# Designing a minibinder against a YCII-related protein

The target is a YCII-related domain-containing protein from Gammaproteobacteria.

Target sequence: MKYMLLIYNNPEQQPAYGTPEFETMMAGFFAANEKMKSDGVLVDGESLKEPQTATSVRIKAGKTETMDGPFAETREYLGGYYVVDVPDEESAIKYAEMIPSATFGTIEVRAMMDYNPAG

Starting binder: SKKEEKKEELVEEFFIKMQILGKLMIIPFGFYEFMKKTESEMTEKEFRSLLKVVLRILKKLEKNANAGNGIKLSEKELKVIREIIEVIEKLLKL

Structure prediction before any mutation:
């Protein structure tokens, strides 16, 4: 089953540059990637630019409206995602725990729709 | 000055190549976006510390790939890693 690991970053909780915590964080992203690739579960992933670069769009009364910034004003901002192919949610959570953003932000684990149910 | 212009070009190249590496390795790292955003707010000492950390990580990846240990790196990934190492080494000499 495919799960999306939505990566939410908290800029206020980022480790300071030049600290051992920062070095561990940087190494942790490479280690998580290595584990997912080695286990053959990594399907896809992408980074997003900072939330300040976002534009939100909606249609109201037949008219397009645009607003600078992300739709939701939050302390944690969507920074990217992984897609993993794993047996169950418990397995997806174990991979999410390896991603450094689980420590200084949040990883949302969400099952993806299966459009090929016959296999 | 020419030295300052050269440094600025190398700094831009560093961040561009780090983004390329993240895409190739499928590392959706918000921390690289935060590094780019805060580069103008970093002191010279903090930036050099960042460069040294990245250099250490990338050299370990290259060494392990050459020895057949650790993760497998594609030819494209290894090429970008070597290019970033070269850029960092040039920056650290300045």
């Amino acid at each position: 089953m495919k799960y999306m690991l939505l990566i939410y970053n908290n800029p206020e909780q980022q480790p300071a540059y030049g600290t051992p915590e920062f070095e561990t964080m940087m190494a942790g992203f490479f280690a998580a990637n290595e584990k997912m690739k080695s286990d053959g579960v990594l399907v896809d992933g992408e980074s997003l630019k900072e939330p300040q670069t976002a534009t939100s769009v909606r249609i109201k009364a037949g008219k397009t409206e645009t607003m600078d910034g992300p739709f939701a004003e939050t302390r944690e901002y969507l920074g990217g995602y992984y897609v993993v192919d794993v047996p169950d949610e418990e397995s997806a959570i174990k991979y999410a725990e390896m991603i450094p953003s689980a420590t200084f932000g949040t990883i949302e684990v969400r099952a993806m729709m299966d459009y090929n149910p016959a296999g | 000055s020419k030295k300052e212009e050269k440094k600025e070009e190398l700094v831009e190249e560093f961040f561009i190549k780090m983004q390329i590496l993240g895409k190739l390795m499928i590392i959706p790292f918000g921390f690289y976006e935060f590094m780019k955003k805060t580069e103008s707010e970093m002191t010279e000492k903090e930036f050099r510390s960042l460069l040294k950390v990245v250099l250490r990580i990338l050299k370990k990846l290259e060494k392990n790939a050459n020895a057949g240990n650790g993760i497998k790196l594609s030819e494209k990934e290894l090429k970008v890693i070597r290019e970033i190492i070269e850029v960092i080494e040039k920056l650290l000499k300045l």

None of these binders has been made or tested; all structures and binding effects are predictions.

## 1. Binder positions 26, 33 and 34

With lysine in place of Ile26, glycine in place of Glu33 and tyrosine in place of Phe34, affinity will probably increase. Lys26, in a loop, trades a backbone hydrogen bond to target Asn33 for a bond to the backbone of target Val43, and packs along the strand at Asp44 and Gly45. Gly33 removes a negative charge near target Glu50, while Tyr34 makes no lasting contact. Both the new bond and reduced repulsion may help. This design becomes the incumbent.

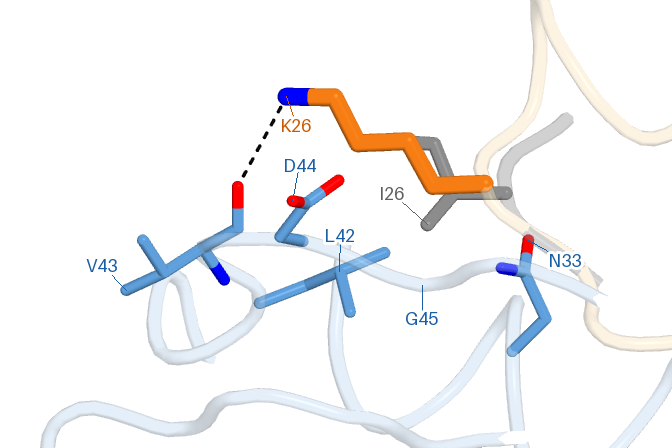
Lysine in place of Ile26 beside target Val43, Asp44 and Gly45, with the old side chain gray, the new one orange and the target blue. The close-ups each come from a single predicted structure, whose polar contacts are dashed; the description keeps to bonds found in a majority of the models.

## 2. Binder positions 31 and 61

According to the structural model, methionine in place of Phe31 and histidine in place of Leu61 leave binding about the same. Residue 31 switches from target Met26 to Met25. His61 keeps the contact with target Phe30 and adds a hydrogen bond to Glu34, without evident net benefit. The incumbent stays.

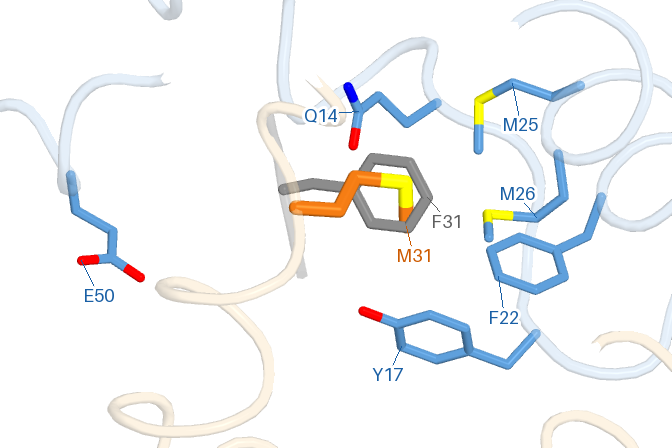
Methionine in place of Phe31, near target Met25 and Met26.

## 3. Binder positions 28, 30, 31 and 57

Introduced into the incumbent, asparagine in place of Pro28, tyrosine in place of Gly30, histidine in place of Phe31 and alanine in place of Ile57 produce a large predicted loss in binding. Pro28 nestles against target Ile7, Glu46, Tyr81 and Tyr82, whereas Asn28 only grazes target Phe29. Tyr30 finds new packing but gives up a backbone hydrogen bond to target Ser47. His31 and Ala57 both lose target Met26. So much lost nonpolar contact plausibly explains the drop, and all four are discarded.

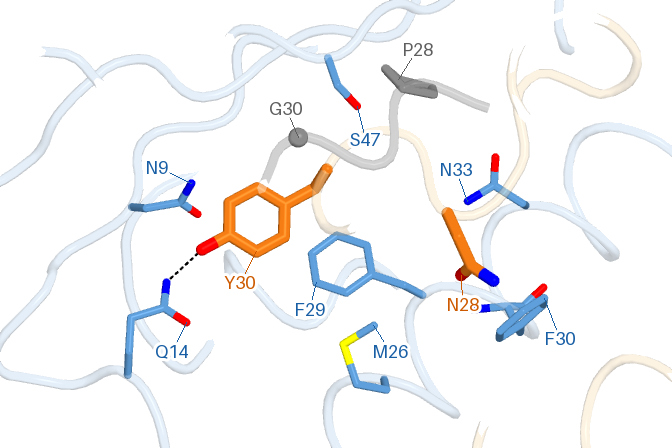
Asparagine in place of Pro28 and tyrosine in place of Gly30 near target Asn9, Phe29 and Ser47, with the old binder overlaid on the new pose.

## 4. Binder positions 28, 35 and 71

Given aspartate in place of Pro28, arginine in place of Met35 and histidine in place of Ile71, affinity will probably decrease. The binder shifts position. Asp28 hydrogen-bonds to target Asn9 and Ser47, Arg35 forms a salt bridge with target Glu50, and His71 loses target Ser38. The new polar bonds apparently cannot repay the loss of proline's packing. The incumbent stands.

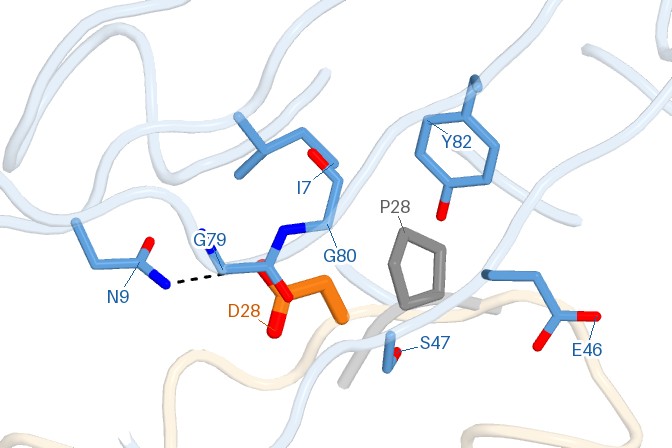
Aspartate in place of Pro28, among target Ile7, Asn9, Ser47 and Tyr82.

## 5. Binder positions 26, 29 and 56

In the model, tyrosine in place of Lys26, histidine in place of Phe29 and glutamate in place of Arg56 decrease binding. Tyr26 loses the bond to target Val43, although its backbone reaches target Asn33. His29 no longer packs against target Phe30. Glu56, now sharing the charge of target Glu23, cannot keep that salt bridge. Any of these could contribute, and none is retained.

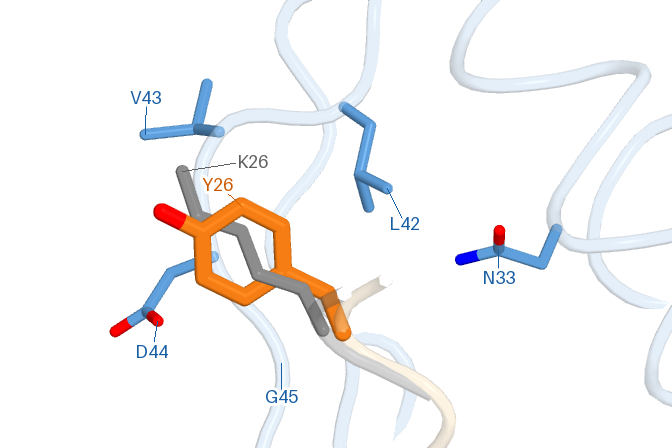
Tyrosine in place of Lys26, beside target Leu42, Val43 and Asp44.

## 6. Binder position 37

Placed in the incumbent, glutamate in place of Lys37 produces no net change in predicted binding. The lysine has no stable partner here and the glutamate only brushes target Gln52, so the charge seems to matter little. The incumbent keeps lysine.

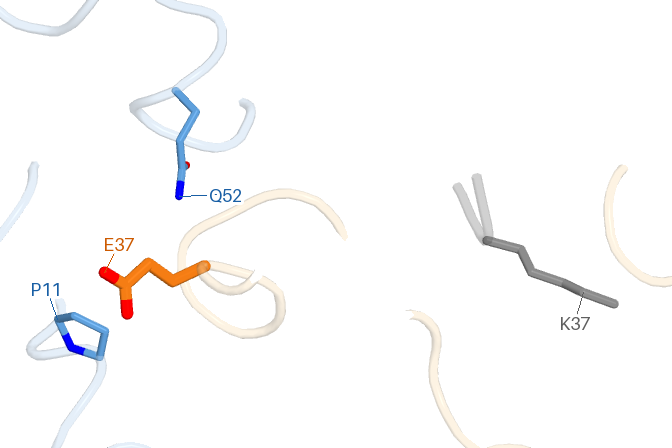
Glutamate in place of Lys37 near target Pro11 and Gln52, with the old binder overlaid on the new pose.

## 7. Binder positions 28, 30 and 46

With alanine in place of Pro28, aspartate in place of Gly30 and alanine in place of Glu46, affinity will probably fall sharply. The binder can no longer be placed reliably, so its new contacts are unknown. The substitutions alter residues that touch the target's strands and its Tyr17, and replacing both proline and glycine may reshape the loop. The design is dropped.

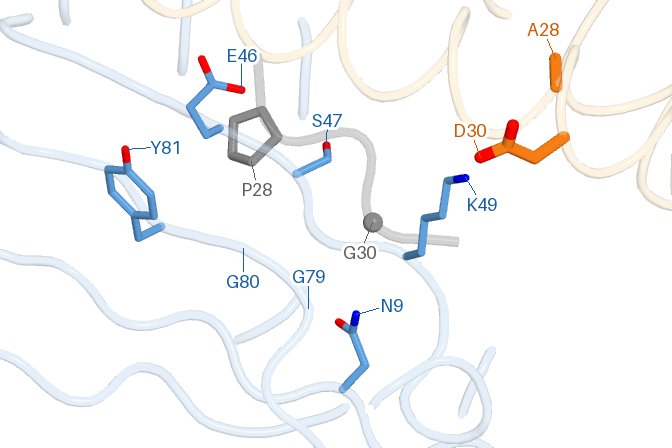
Alanine in place of Pro28 and aspartate in place of Gly30 near target Glu46, Ser47 and Tyr81, overlaid on the earlier design's pose.

## 8. Binder position 42

According to the model, alanine in place of Met42 leaves binding essentially unaffected. Both loop residues touch target Tyr17, suggesting that methionine's extra length adds little. The incumbent is unchanged.

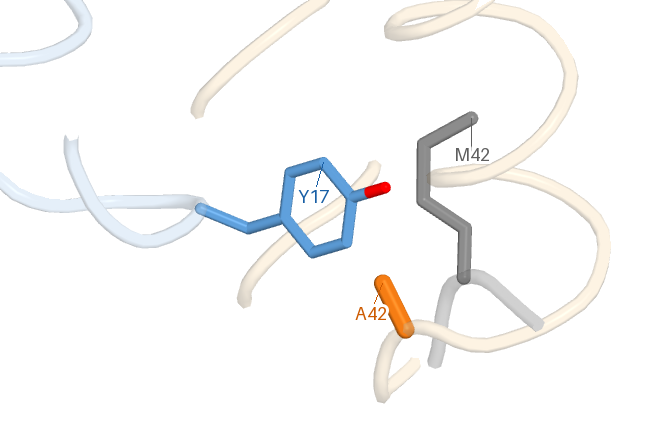
Alanine in place of Met42, beside target Tyr17.

## 9. Binder position 53

Introduced into the incumbent, alanine in place of Val53 produces a predicted gain in binding. This third-helix residue keeps target Glu23 but releases Met26. Binder Val54 now reaches that methionine, and binder Phe29 reaches target Met25. A smaller side chain may let the surfaces settle closer together. This is the new incumbent.

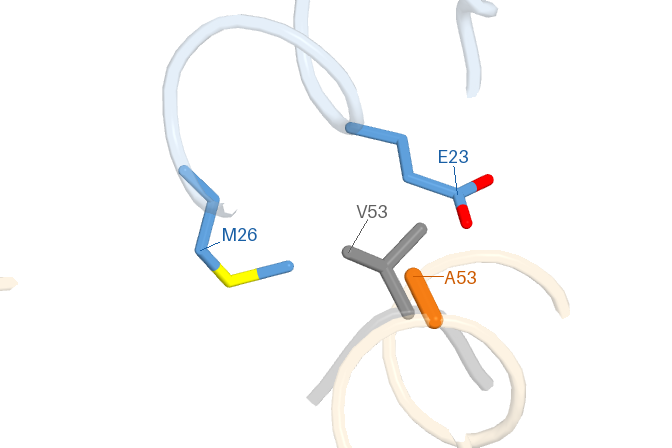
Alanine in place of Val53, near target Glu23 and Met26.

## 10. Binder positions 27 and 72

Given methionine in place of Ile27 and isoleucine in place of Lys72, affinity will probably rise. Met27 touches the same target Phe29, Phe30 and Asn33 as before. Unlike the lysine, Ile72 engages the target, packing against Ser38 and bonding through its backbone to Lys37, which binder Ile71 releases. Either this contact or methionine's flexibility could explain the gain. Both substitutions join the incumbent.

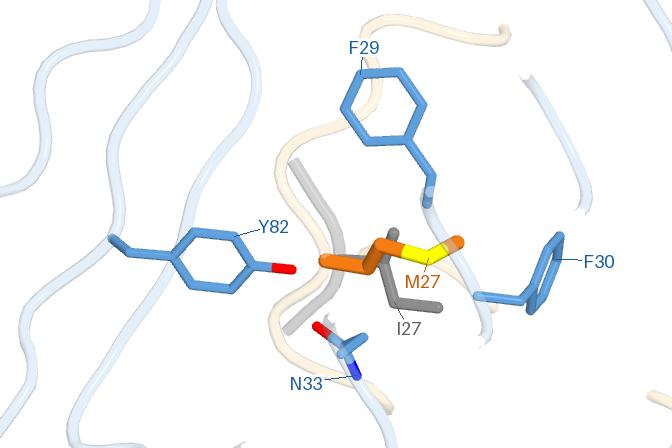
Methionine in place of Ile27, against target Phe29, Phe30 and Asn33.

## 11. Binder positions 37, 91 and 93

The model indicates that glutamate in place of Lys37, isoleucine in place of Leu91 and alanine in place of Lys93 leave binding about level. Residue 37 loses a contact with target Glu50, and binder Tyr34 one with target Tyr17, at little apparent cost. The other two positions, in the last helix, lie outside the interface. Nothing is carried forward.

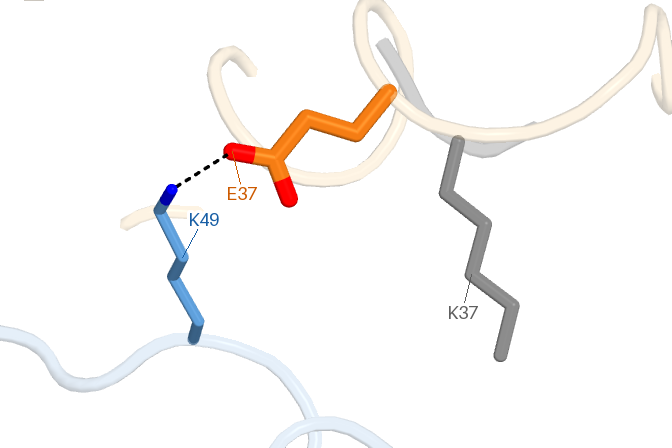
Glutamate in place of Lys37 near target Lys49, with the old binder overlaid on the new pose.

## 12. Binder positions 27, 29, 34 and 37

Added to the incumbent, leucine in place of Met27, valine in place of Phe29, arginine in place of Tyr34 and aspartate in place of Lys37 produce no net change in predicted binding. Leu27 loses target Phe29, Val29 loses target Met25 and Met26, and Asp37 loses target Glu50. Tyr34, which in the incumbent now bonds to target Gln14 and packs against Tyr17 and Phe22, yields to an arginine paired with Glu50. That salt bridge may offset the lost packing. The incumbent remains.

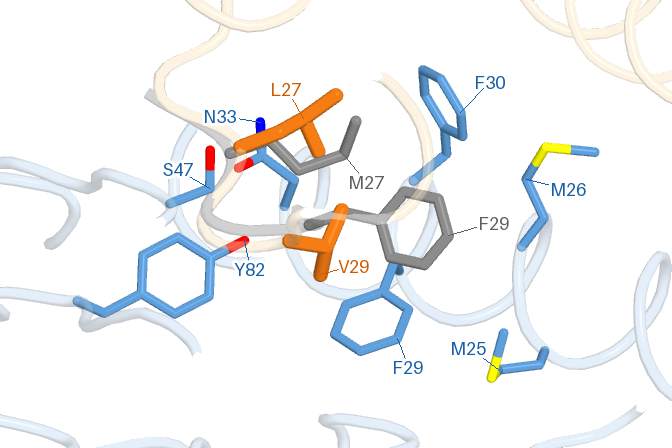
Leucine in place of Met27 and valine in place of Phe29, near target Met26, Phe29 and Phe30.

## 13. Binder positions 34, 54 and 61

With leucine in place of Tyr34, isoleucine in place of Val54 and tryptophan in place of Leu61, affinity will probably stay put. Leu34 keeps target Tyr17 and Phe22 but has no hydroxyl for Gln14. Ile54 still touches target Met26, and Trp61 adds a hydrogen bond to target Glu34. The gains and losses seem to cancel, and the incumbent holds.

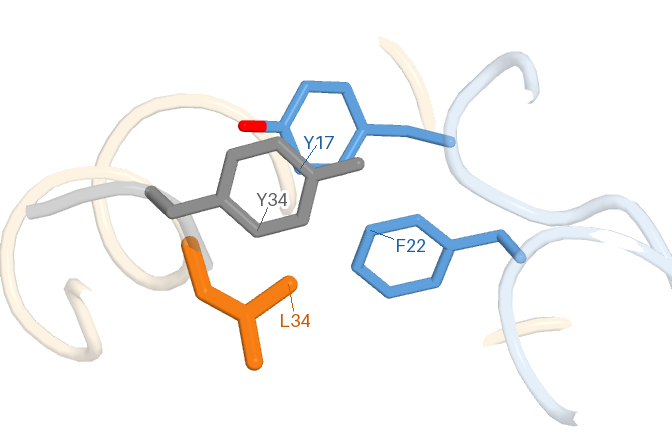
Leucine in place of Tyr34 beside target Tyr17 and Phe22, with the old binder overlaid on the new pose.

## 14. Binder position 7

According to the model, arginine in place of Lys7 leaves binding unaffected. This first-helix position keeps its charge, and neither side chain engages the target. The substitution is not kept.

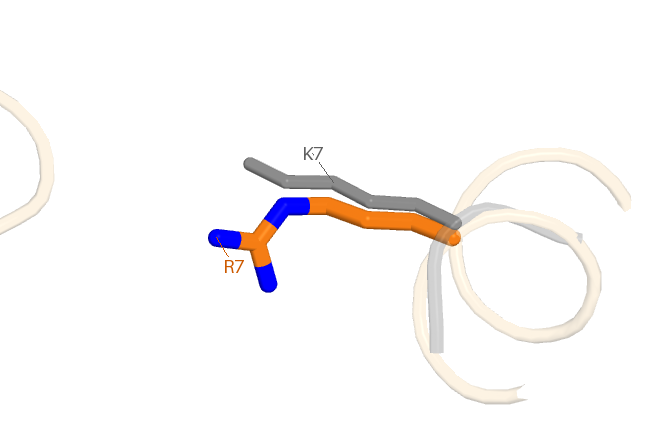
Arginine in place of Lys7, with no target residue close enough to draw.

## 15. Binder positions 31, 34, 49 and 56

Introduced into the incumbent, glutamate in place of each of Phe31, Tyr34 and Ser49, with threonine in place of Arg56, produces a predicted loss in binding. Glu31 reaches target Asn9, and Glu49 still touches target Gly18. Glu34 exchanges the ring's packing for a backbone bond to target Tyr17, while Thr56 cannot form the salt bridge with target Glu23. Adding negative charge near an acidic target may compound these losses. The incumbent stays.

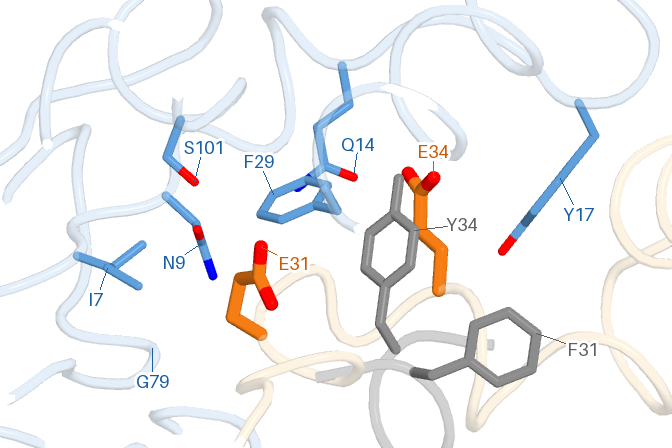
Glutamate in place of Tyr34 and of Phe31, near target Asn9, Gln14 and Tyr17.

## 16. Binder position 28

Given isoleucine in place of Pro28, affinity will probably drop steeply. Ile28 still touches target Ile7, Gly80 and Tyr82, but exchanges Glu46 and Tyr81 for Ser47. Binder Lys26 also loses target Val43 and Asp44. Since even a nonpolar replacement is costly, proline's rigid ring probably shapes the loop for its neighbours. Proline is retained.

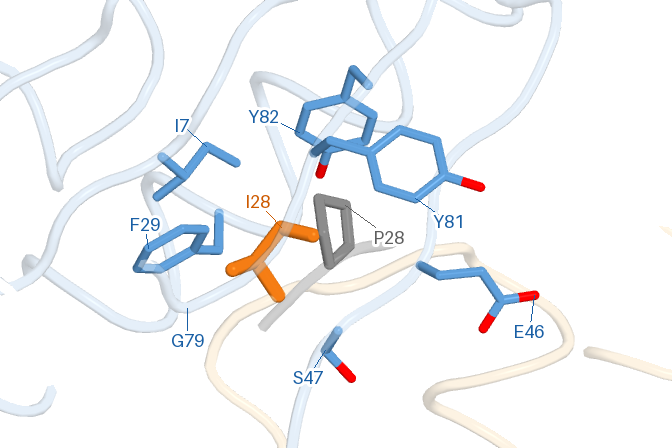
Isoleucine in place of Pro28, among target Ile7, Glu46, Tyr81 and Tyr82.

## 17. Binder position 27

In the model, phenylalanine in place of Met27 decreases binding. Its own partners are unchanged, but binder Leu21 loses target Phe30 and binder Pro28 loses target Glu46. The ring may be too bulky, although design 12 loses those same contacts without penalty, so they do not explain the result. Methionine stays.

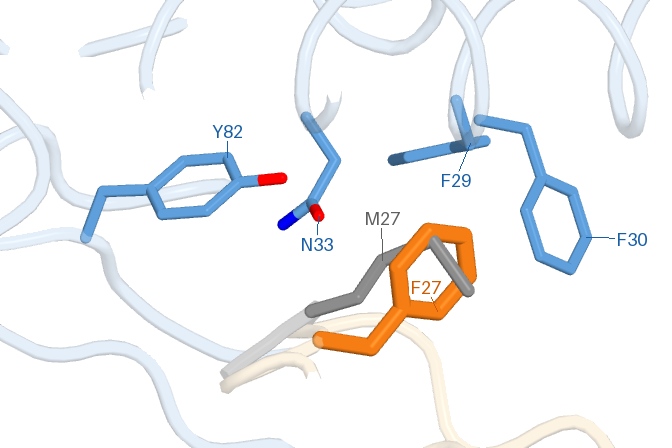
Phenylalanine in place of Met27, against target Phe29, Phe30 and Asn33.

## 18. Binder positions 30, 37, 38 and 71

Placed in the incumbent, asparagine in place of Gly30, glutamate in place of Lys37, alanine in place of Thr38 and valine in place of Ile71 produce a predicted gain in binding. Asn30 hydrogen-bonds to target Glu50, which residue 37 releases, and binder Gln19 gains a bond to target Ser47. Ala38 and Val71 keep target Tyr17 and Glu34, respectively. The new bonds may be responsible, but no design isolates them. All four are carried forward.

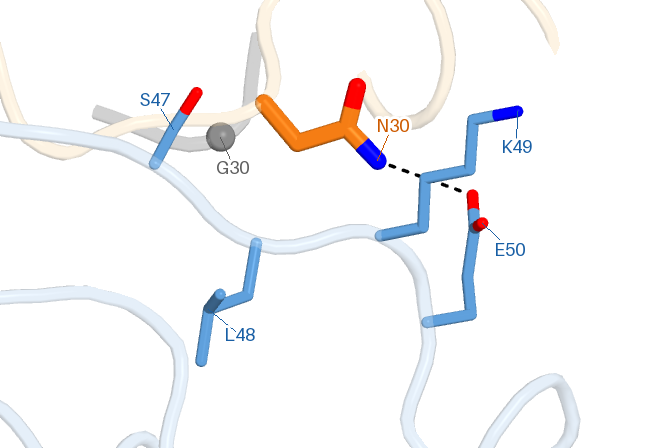
Asparagine in place of Gly30, near target Ser47 and Glu50.

## What the predictions favor

Design 18 is the best overall, with a confidently modelled interface and far better predicted binding than the starting binder.

Final binder: SKKEEKKEELVEEFFIKMQILGKLMKMPFNFYGYMKEAESEMTEKEFRSLLKAVLRILKKLEKNANAGNGVILSEKELKVIREIIEVIEKLLKL

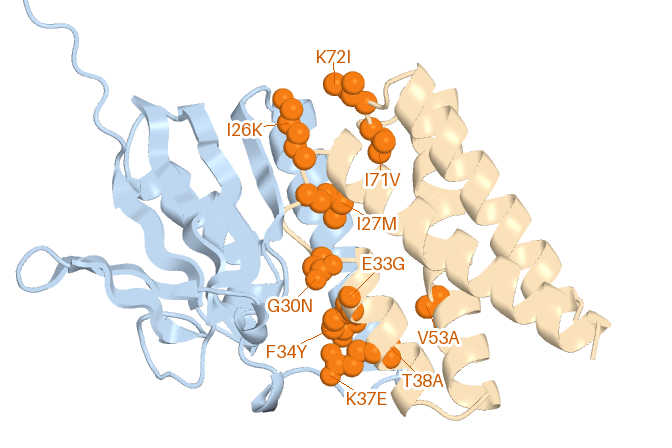
The final complex, with the target pale blue, the binder pale orange and side chains that differ from the start as orange spheres.

The predictions favor a precisely shaped binder loop. Pro28 has the clearest support: it packs against target Ile7, Gly80, Tyr81 and Tyr82, and every design replacing it fares worse. Beside it, position 27 suits a flexible nonpolar residue such as methionine, while Lys26 bonds to the target's Val43 backbone.

Nonpolar binder residues, including Phe31, Ile57, Leu58 and Leu61, cover the target helix around Met26 and Phe30, with a small residue preferred at 53. Binder Tyr34 meets target Tyr17 and Phe22, though leucine or arginine is tolerated in combination, and Ile72 rests against target Ser38.

Polar contacts complete the interface: binder Lys23 with target Glu46, binder Asn30 with target Glu50, binder Arg56 with target Glu23, and binder Glu77 with target Lys37.

The predictions discourage replacing Pro28 or putting phenylalanine at 27. Less certainly, since these substitutions come in groups, they discourage removing Arg56 or placing acidic residues at 31, 33 and 34.